# Substitutions in a nanobody against an AsnC family transcriptional regulator

The nanobody covers a surface of an AsnC family transcriptional regulator where a helix, bearing both hydrophobic and charged side chains, lies beside a β-strand.

Target sequence: MVRAYVLITATAGKALEVVERLRSSPGVIHADAITGEYDVIAEVEAEDIAGIGRLVVERVQSNGVLKTITCLAVQ

Starting nanobody: EVQLVESGGGVVQPGGSLRLSCAASGFTISKYYMYWYRQAAGIERELIAAISTRGSTDYVDSVKGRFTISRDNSENTMYLQMNSLRAEDTGLYYCARLVEADLSYPGQFQFGLSWGQGTLVTVSS

Predicted structure:
């Protein structure tokens, strides 16, 4: 299993909607609205890096998401 | 140069069928996750079907049983067979490839999709 953190820029006013959707999505361990440069952070897991990429484009980059950056967990 | 070219769109009556094609060049289609998306006027693009590198397929509920994604590796082409078409299926249909964009900083990934230009499907009586 590979774990990653996805930093998300949300459409204005959509951060909480994005969080609610992600918290019910398969492969998303955790999601929070956050302060700072990004609006939402999600912890995700998959079998490999390609699976993380699939999860990001299929589940994370839907309604209300403008940009994502994915960082692999080092442990 | 990577290119995706959709074709096969047109005007069809409700209950009709169309087969869309996505011809790929600049890469081997079977080495990437490939997708069909559609976009109705005034709405965000919607994922409708996916095919994995191993040929596994997946669909959103609204098209299950009506649409079939497939590919022909010898033609480097992906297809979408659309049956039992409804007015709500009207829209611009895009094929897409899963990509990892290069970032300036190692250890960061920007996953996204590389898109074709789309082919228009109109379902009207």
């Amino acid at each position: 299993m590979v774990r990653a953190y996805v930093l998300i820029t949300a459409t204005a006013g959509k951060a909480l909607e994005v969080v609610e959707r992600l918290r019910s999505s398969p492969g998303v361990i955790h999601a929070d609205a956050i302060t700072g440069e990004y609006d939402v952070i999600a912890e995700v897991e998959a079998e490999d890096i390609a699976g993380i990429g699939r999860l990001v484009v299929e589940r994370v980059q839907s309604n209300g998401v403008l940009k994502t950056i994915t960082c692999l967990a080092v442990q | 140069e990577v290119q995706l070219v959709e074709s096969g769109g047109g005007v069809v009556q409700p209950g009709g069928s169309l087969r869309l094609s996505c011809a790929a060049s600049g890469f081997t289609i079977s080495k990437y996750y490939m997708y069909w998306y559609r976009q109705a006027a005034g709405i965000e693009r919607e994922l409708i079907a996916a095919i994995s590198t191993r040929g596994s397929t997946d669909y959103v509920d609204s098209v299950k049983g009506r649409f079939t994604i497939s590919r022909d590796n010898s033609e480097n082409t992906m297809y979408l067979q659309m049956n039992s078409l409804r007015a709500e299926d009207t829209g611009l249909y895009y094929c897409a490839r899963l990509v990892e964009a290069d970032l300036s900083y190692p250890g960061q990934f920007q996953f996204g999709l590389s898109w074709g230009q789309g082919t228009l499907v109109t379902v009207s009586s």

All structures and binding changes described here are computational predictions, not observations. Numbering is sequential along each chain, without an antibody scheme, and residues belong to the nanobody unless labelled as the target's. Each trial modifies the baseline, the best design so far.

## 1. Positions 35 and 58

Lysine goes in place of Tyr35, which contacts target Val57 and hydrogen-bonds to target Glu58, and isoleucine in place of Asp58, which forms a salt bridge with target Arg54. The pair is predicted to weaken binding greatly. No reliable pose emerges, and either lost interaction could be responsible.

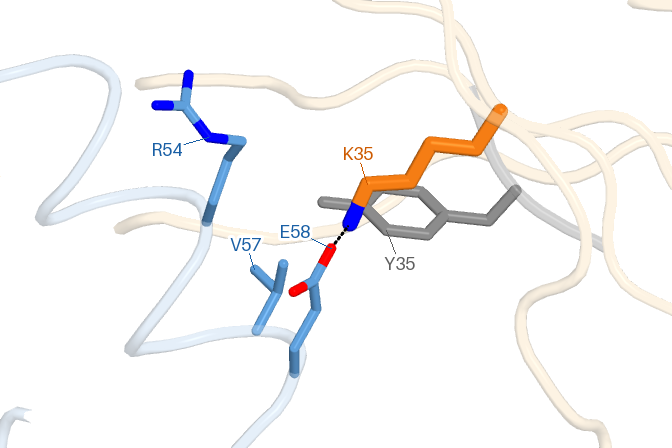
Lysine (orange) in place of Tyr35 (gray), with target Arg54, Val57 and Glu58 in blue. Dashes in these pictures mark polar contacts in a single prediction; only those that persist from model to model count as bonds in the text.

## 2. Positions 33, 35 and 58

This trial puts phenylalanine in place of Tyr33, which rests against target Arg54, along with aspartate in place of Tyr35 and lysine in place of Asp58. The variant ranks far worse and cannot be placed confidently. Repulsion is plausible, since Asp35 would face target Glu58 and Lys58 would face target Arg54.

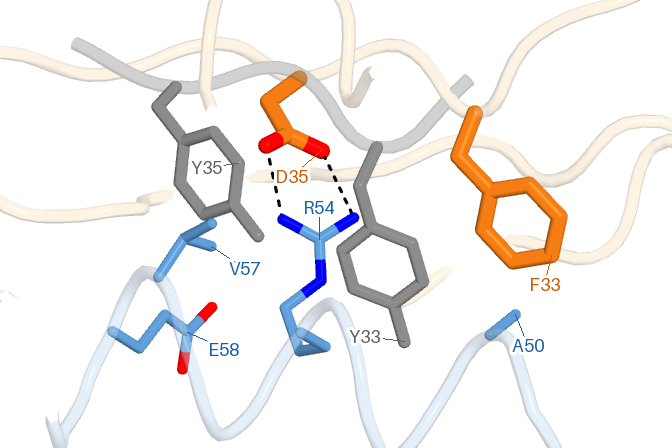
Aspartate at 35 and phenylalanine at 33, with target Ala50, Arg54, Val57 and Glu58.

## 3. Positions 33 and 109

Histidine stands in place of Tyr33, and tyrosine in place of Phe109, a CDR3 residue lying against target Ile49 and Leu72. Predicted binding is essentially unchanged, and the baseline stays. His33 hydrogen-bonds to target Arg54 and Glu58, while Tyr109 preserves the ring's contacts and a backbone hydrogen bond to target Thr70.

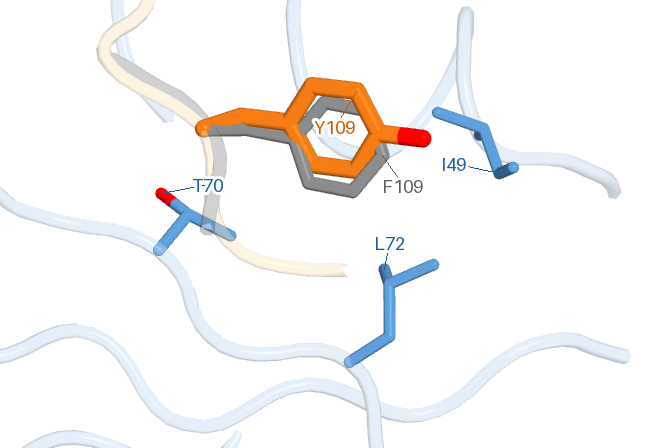
Tyrosine at 109, with target Ile49, Thr70 and Leu72.

## 4. Positions 35 and 113

Glutamate in place of Tyr35 and isoleucine in place of Leu113 alter residues that both touch target Val57. The design underperforms severely in silico, with no dependable pose. Glu35 may repel target Glu58, although the isoleucine could also contribute.

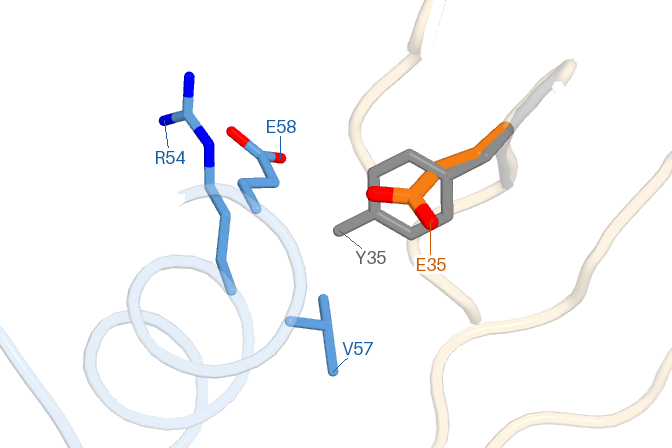
Glutamate at 35, overlaid on the baseline pose, with target Arg54, Val57 and Glu58.

## 5. Positions 98 and 111

Glycine goes in place of Leu98, which covers target Gly53 and Val57, and glutamate in place of Phe111, which sits among target Ile52, Gly53, Val56 and Thr70. A much weaker binder is expected. Its pose is uncertain, but removing hydrophobic bulk and bringing charge to a mostly nonpolar patch are both likely costly.

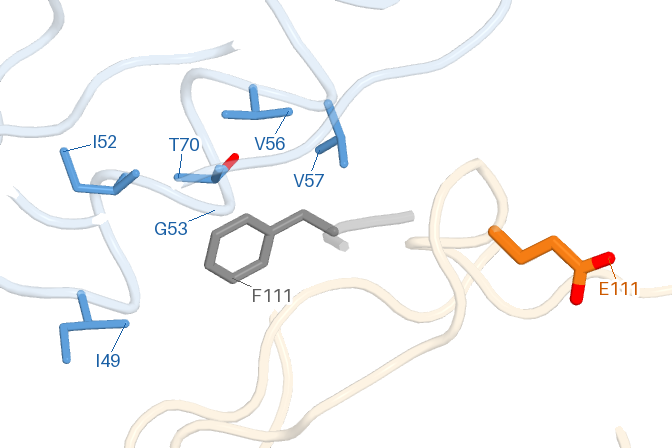
Glutamate at 111, overlaid on the baseline pose, with target Ile52, Gly53, Val56 and Thr70.

## 6. Position 112

Tyrosine enters in place of Gly112, which only grazes target Val57 and Gln61. The substitution is predicted to strengthen binding greatly and joins the baseline. Leu98 now reaches target Arg54, but the tyrosine itself remains peripheral. Direct contacts explain little, and replacing a flexible glycine may instead steady CDR3.

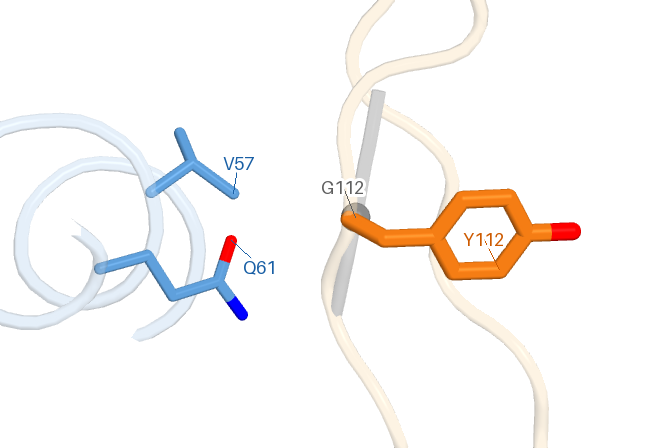
Tyrosine at 112, with target Val57 and Gln61.

## 7. Position 112

Alanine in place of the lightly contacting Tyr112 ranks worse. It brushes the same target residues, and Phe111 gains contact with target Ile52. The tyrosine apparently offers more than the absence of glycine, perhaps by supporting the loop with its ring.

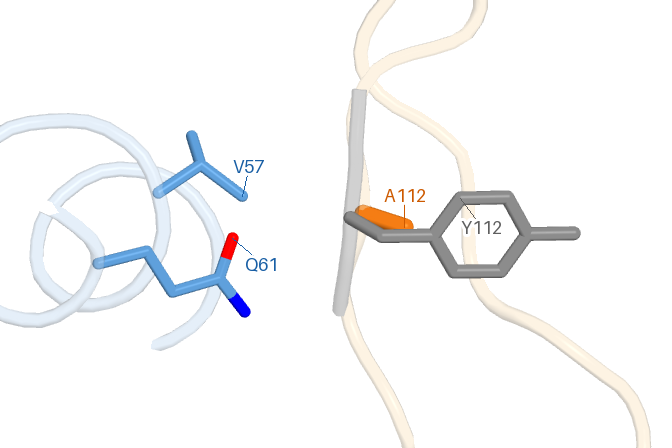
Alanine at 112, with target Val57 and Gln61.

## 8. Position 100

Leucine in place of Glu100, which skims target Ile49, is predicted to impair binding. Leu100 finds no lasting contact, and the baseline's backbone hydrogen bond between Gly107 and target Leu72 disappears, suggesting a shift in the loop.

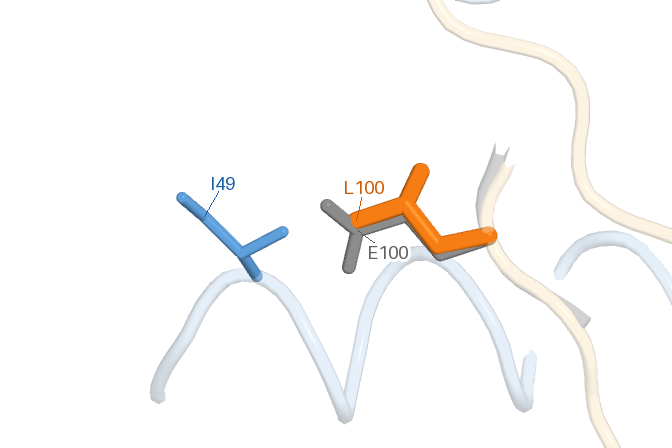
Leucine at 100, with target Ile49.

## 9. Positions 110, 111 and 113

Histidine goes in place of Gln110, which grazes target Lys67 and Thr68. Against the target helix, tryptophan goes in place of Phe111 and methionine in place of Leu113. The combination ranks far worse and yields no trustworthy pose. Tryptophan may be too large for the site, though its effect is not isolated.

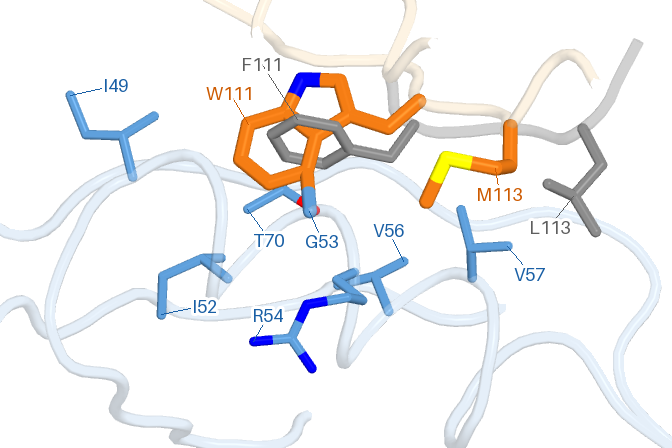
Tryptophan at 111 and methionine at 113, with target residues including Gly53, Val56, Val57 and Thr70.

## 10. Position 110

With leucine in place of the peripheral Gln110, the design performs about equally in silico and is not kept. Leu110 meets target Ile69 while Leu103 loses it, so one hydrophobic contact may simply replace another.

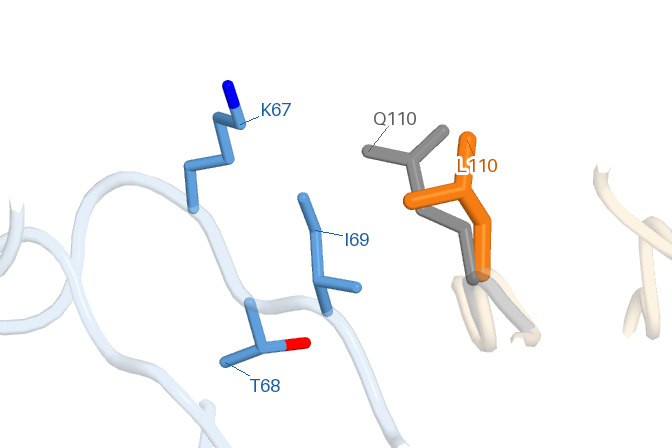
Leucine at 110, with target Lys67, Thr68 and Ile69.

## 11. Positions 109 and 110

Along the target strand, tyrosine in place of Phe109 accompanies aspartate in place of Gln110. The pair is predicted to improve binding, and both are carried forward. Tyr109 keeps the earlier contacts, and Asp110 only brushes target Thr68. Its charge might suit nearby target Lys67, but no salt bridge appears, and neither substitution is tested alone.

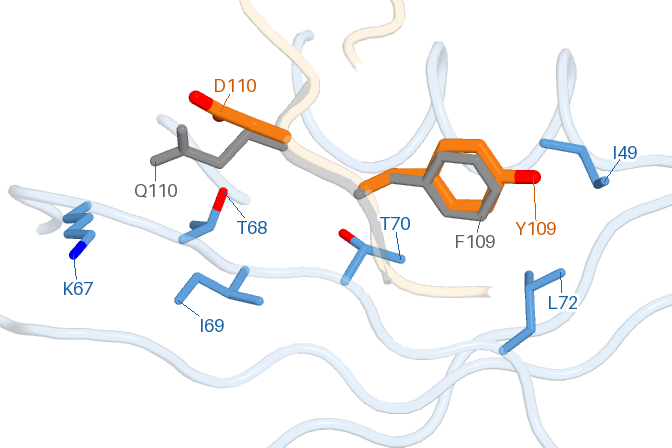
Tyrosine at 109 and aspartate at 110, with target Ile49, Lys67, Thr68, Thr70 and Leu72.

## 12. Position 106

Arginine goes in place of Pro106, which has no persistent target contact. The variant underperforms in silico. Arg106 also finds no partner, and Gly107 loses its backbone bond to target Leu72, so the rigid proline may help position its neighbour.

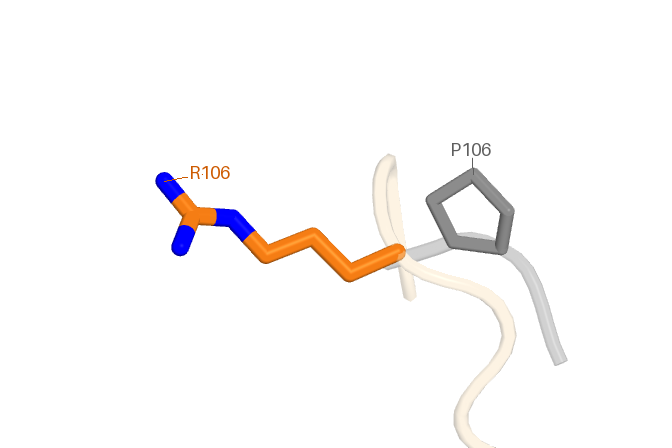
Arginine at 106, with no target residue close enough to show.

## 13. Positions 100, 108 and 109

Tyrosine goes in place of both Glu100, near target Ile49, and Gln108, which lies on target Ile69 and Cys71. Glycine goes in place of Tyr109. Predicted binding weakens sharply. Tyr100 contacts target Ile49, Tyr108 retains the glutamine's partners and Gly109 keeps the backbone bond. Losing the ring at 109 from target Ile49 and Leu72 is a likely, but unisolated, cause.

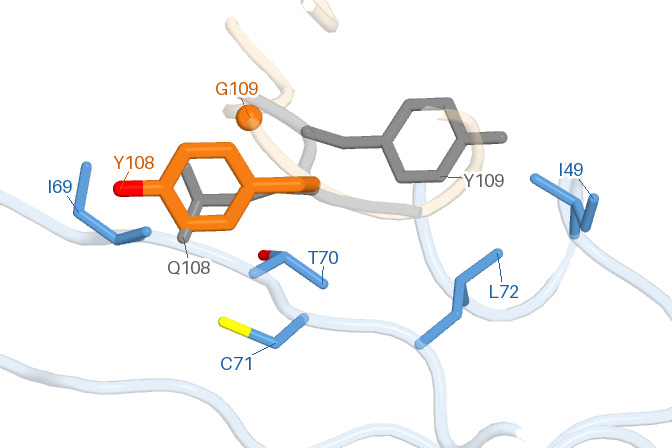
Glycine at 109 and tyrosine at 108, with target Ile49, Ile69, Thr70, Cys71 and Leu72.

## 14. Position 33

Leucine stands in place of Tyr33, which in this baseline touches and hydrogen-bonds to target Arg54. The ranking hardly moves, and tyrosine stays. Leu33 still contacts that arginine, which gains a salt bridge with Asp58 and loses contact with Leu98. An aromatic ring seems dispensable here.

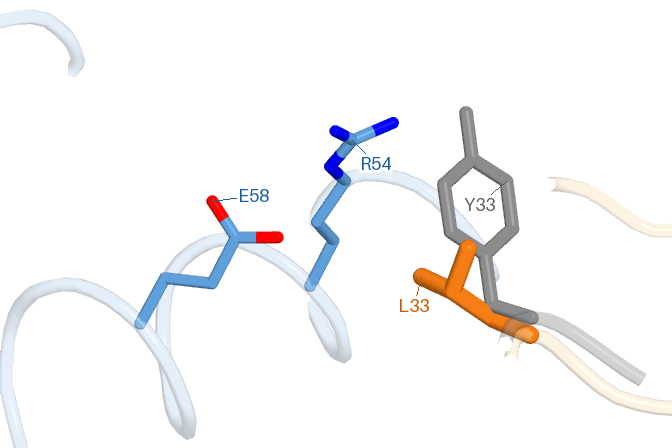
Leucine at 33, with target Arg54 and Glu58.

## 15. Positions 109 and 112

Phenylalanine in place of Tyr109, on target Ile49 and Leu72, and glycine in place of the peripheral Tyr112 restore starting residues. The result is expected to be a far weaker binder, although its contacts are unchanged. Trials 6 and 7 point to position 112 as the likelier cause.

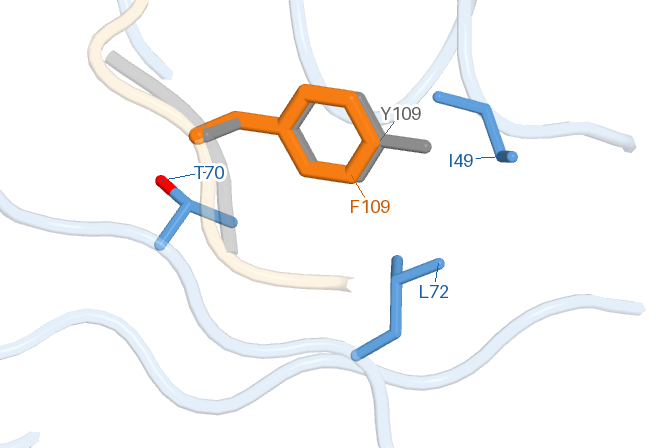
Phenylalanine at 109, with target Ile49, Thr70 and Leu72.

## 16. Position 110

Glycine in place of Asp110, which lightly touches target Thr68, is predicted to weaken binding. That marginal contact vanishes, but added flexibility or lost charge may matter more.

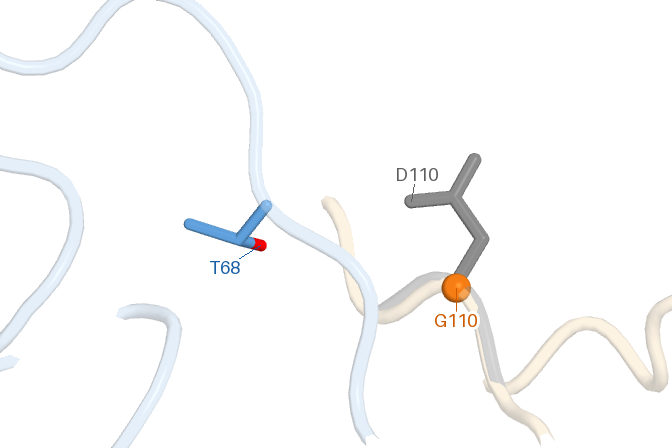
Glycine at 110, with target Thr68.

## 17. Positions 29, 102 and 104

This trial puts leucine in place of Ile29 in CDR1, with proline in place of Asp102 and glutamate in place of Ser104 in CDR3. None of the old residues consistently touches the target. The variant outperforms the baseline in silico and replaces it. The new residues make no lasting target contacts either, leaving the gain unexplained, though proline might stiffen the loop.

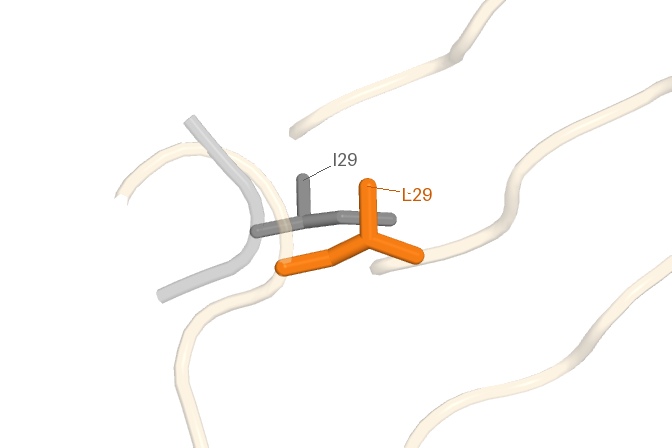
Leucine at 29, with no target residue close enough to show.

## 18. Positions 98 and 107

Glutamine goes in place of Leu98, which lies against target Gly53, Arg54 and Val57, and tyrosine in place of Gly107, the backbone partner of target Leu72. The design ranks worse. Gln98 hydrogen-bonds to the backbone of target Ala50 and Arg54, and Tyr107 adds contacts with target Leu72 and Val74. Losses may outweigh these gains: position 98 leaves target Val57, Tyr35 loses its bond to target Glu58, and Glu44 no longer rests on target Asn63.

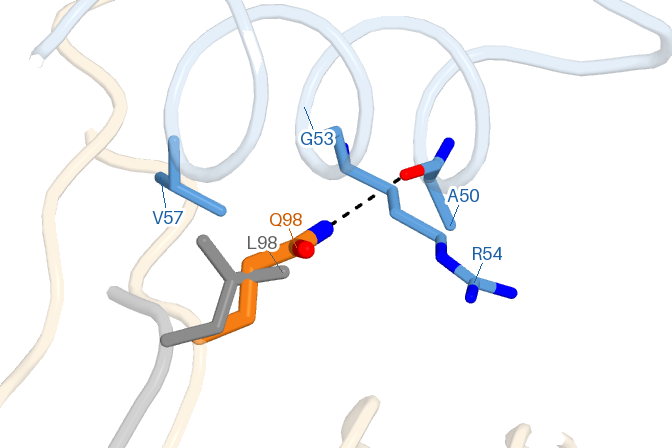
Glutamine at 98, with target Ala50, Gly53, Arg54 and Val57.

## 19. Positions 33, 98 and 111

Lysine in place of Tyr33, phenylalanine in place of Leu98 and arginine in place of Phe111 all alter contacts with the target helix. Together they are predicted to impair binding severely, and no reliable pose results. Lys33 may repel target Arg54, Phe98 may crowd the helix, and Arg111 would bring charge to a nonpolar patch.

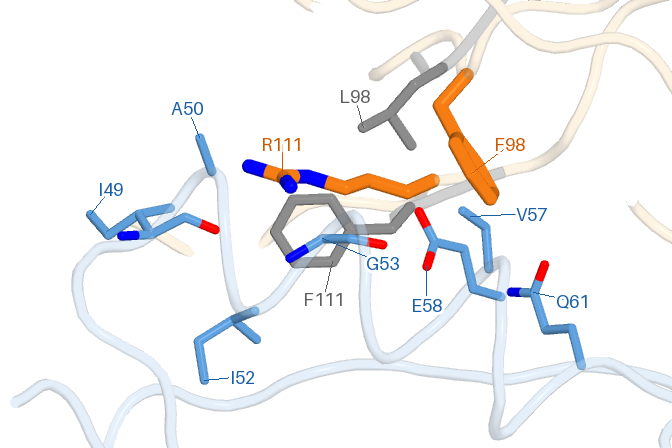
Arginine at 111 and phenylalanine at 98, overlaid on the baseline pose, with target residues including Ile52, Gly53 and Val57.

## The resulting design and the target's preferences

The best design comes from trial 17 and ranks far better than the start, with a confidently predicted interface. It carries Leu29, Pro102, Glu104, Tyr109, Asp110 and Tyr112.

Final nanobody: EVQLVESGGGVVQPGGSLRLSCAASGFTLSKYYMYWYRQAAGIERELIAAISTRGSTDYVDSVKGRFTISRDNSENTMYLQMNSLRAEDTGLYYCARLVEAPLEYPGQYDFYLSWGQGTLVTVSS

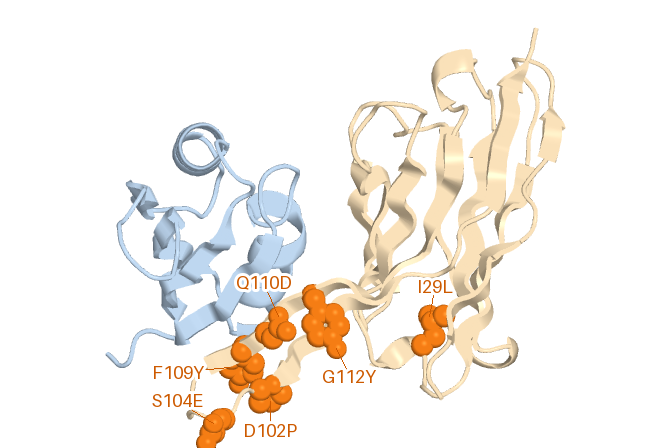
The final complex, with the target pale blue, the nanobody pale orange and the substituted side chains as orange spheres.

On the target helix, the predictions favor hydrophobic side chains: Phe111 over target Gly53 and Val56, and Leu98 and Leu113 against target Val57. Tyr35 adds a ring and a hydrogen bond to target Glu58, which framework Leu47 also touches. Along the target strand, they favor backbone hydrogen bonds from positions 107 and 109, with an aromatic ring at 109 against target Ile49 and Leu72. Position 33 is more tolerant.

The predicted gains come with little new contact, so CDR3 shape probably matters too. The model favors tyrosine at 112, proline at 106, glutamate at 100 and aspartate at 110. It disfavors glycine at 110 or 112 and, judging from combined substitutions, charge at 35 or 111, glycine at 109 and loss of the leucine at 98.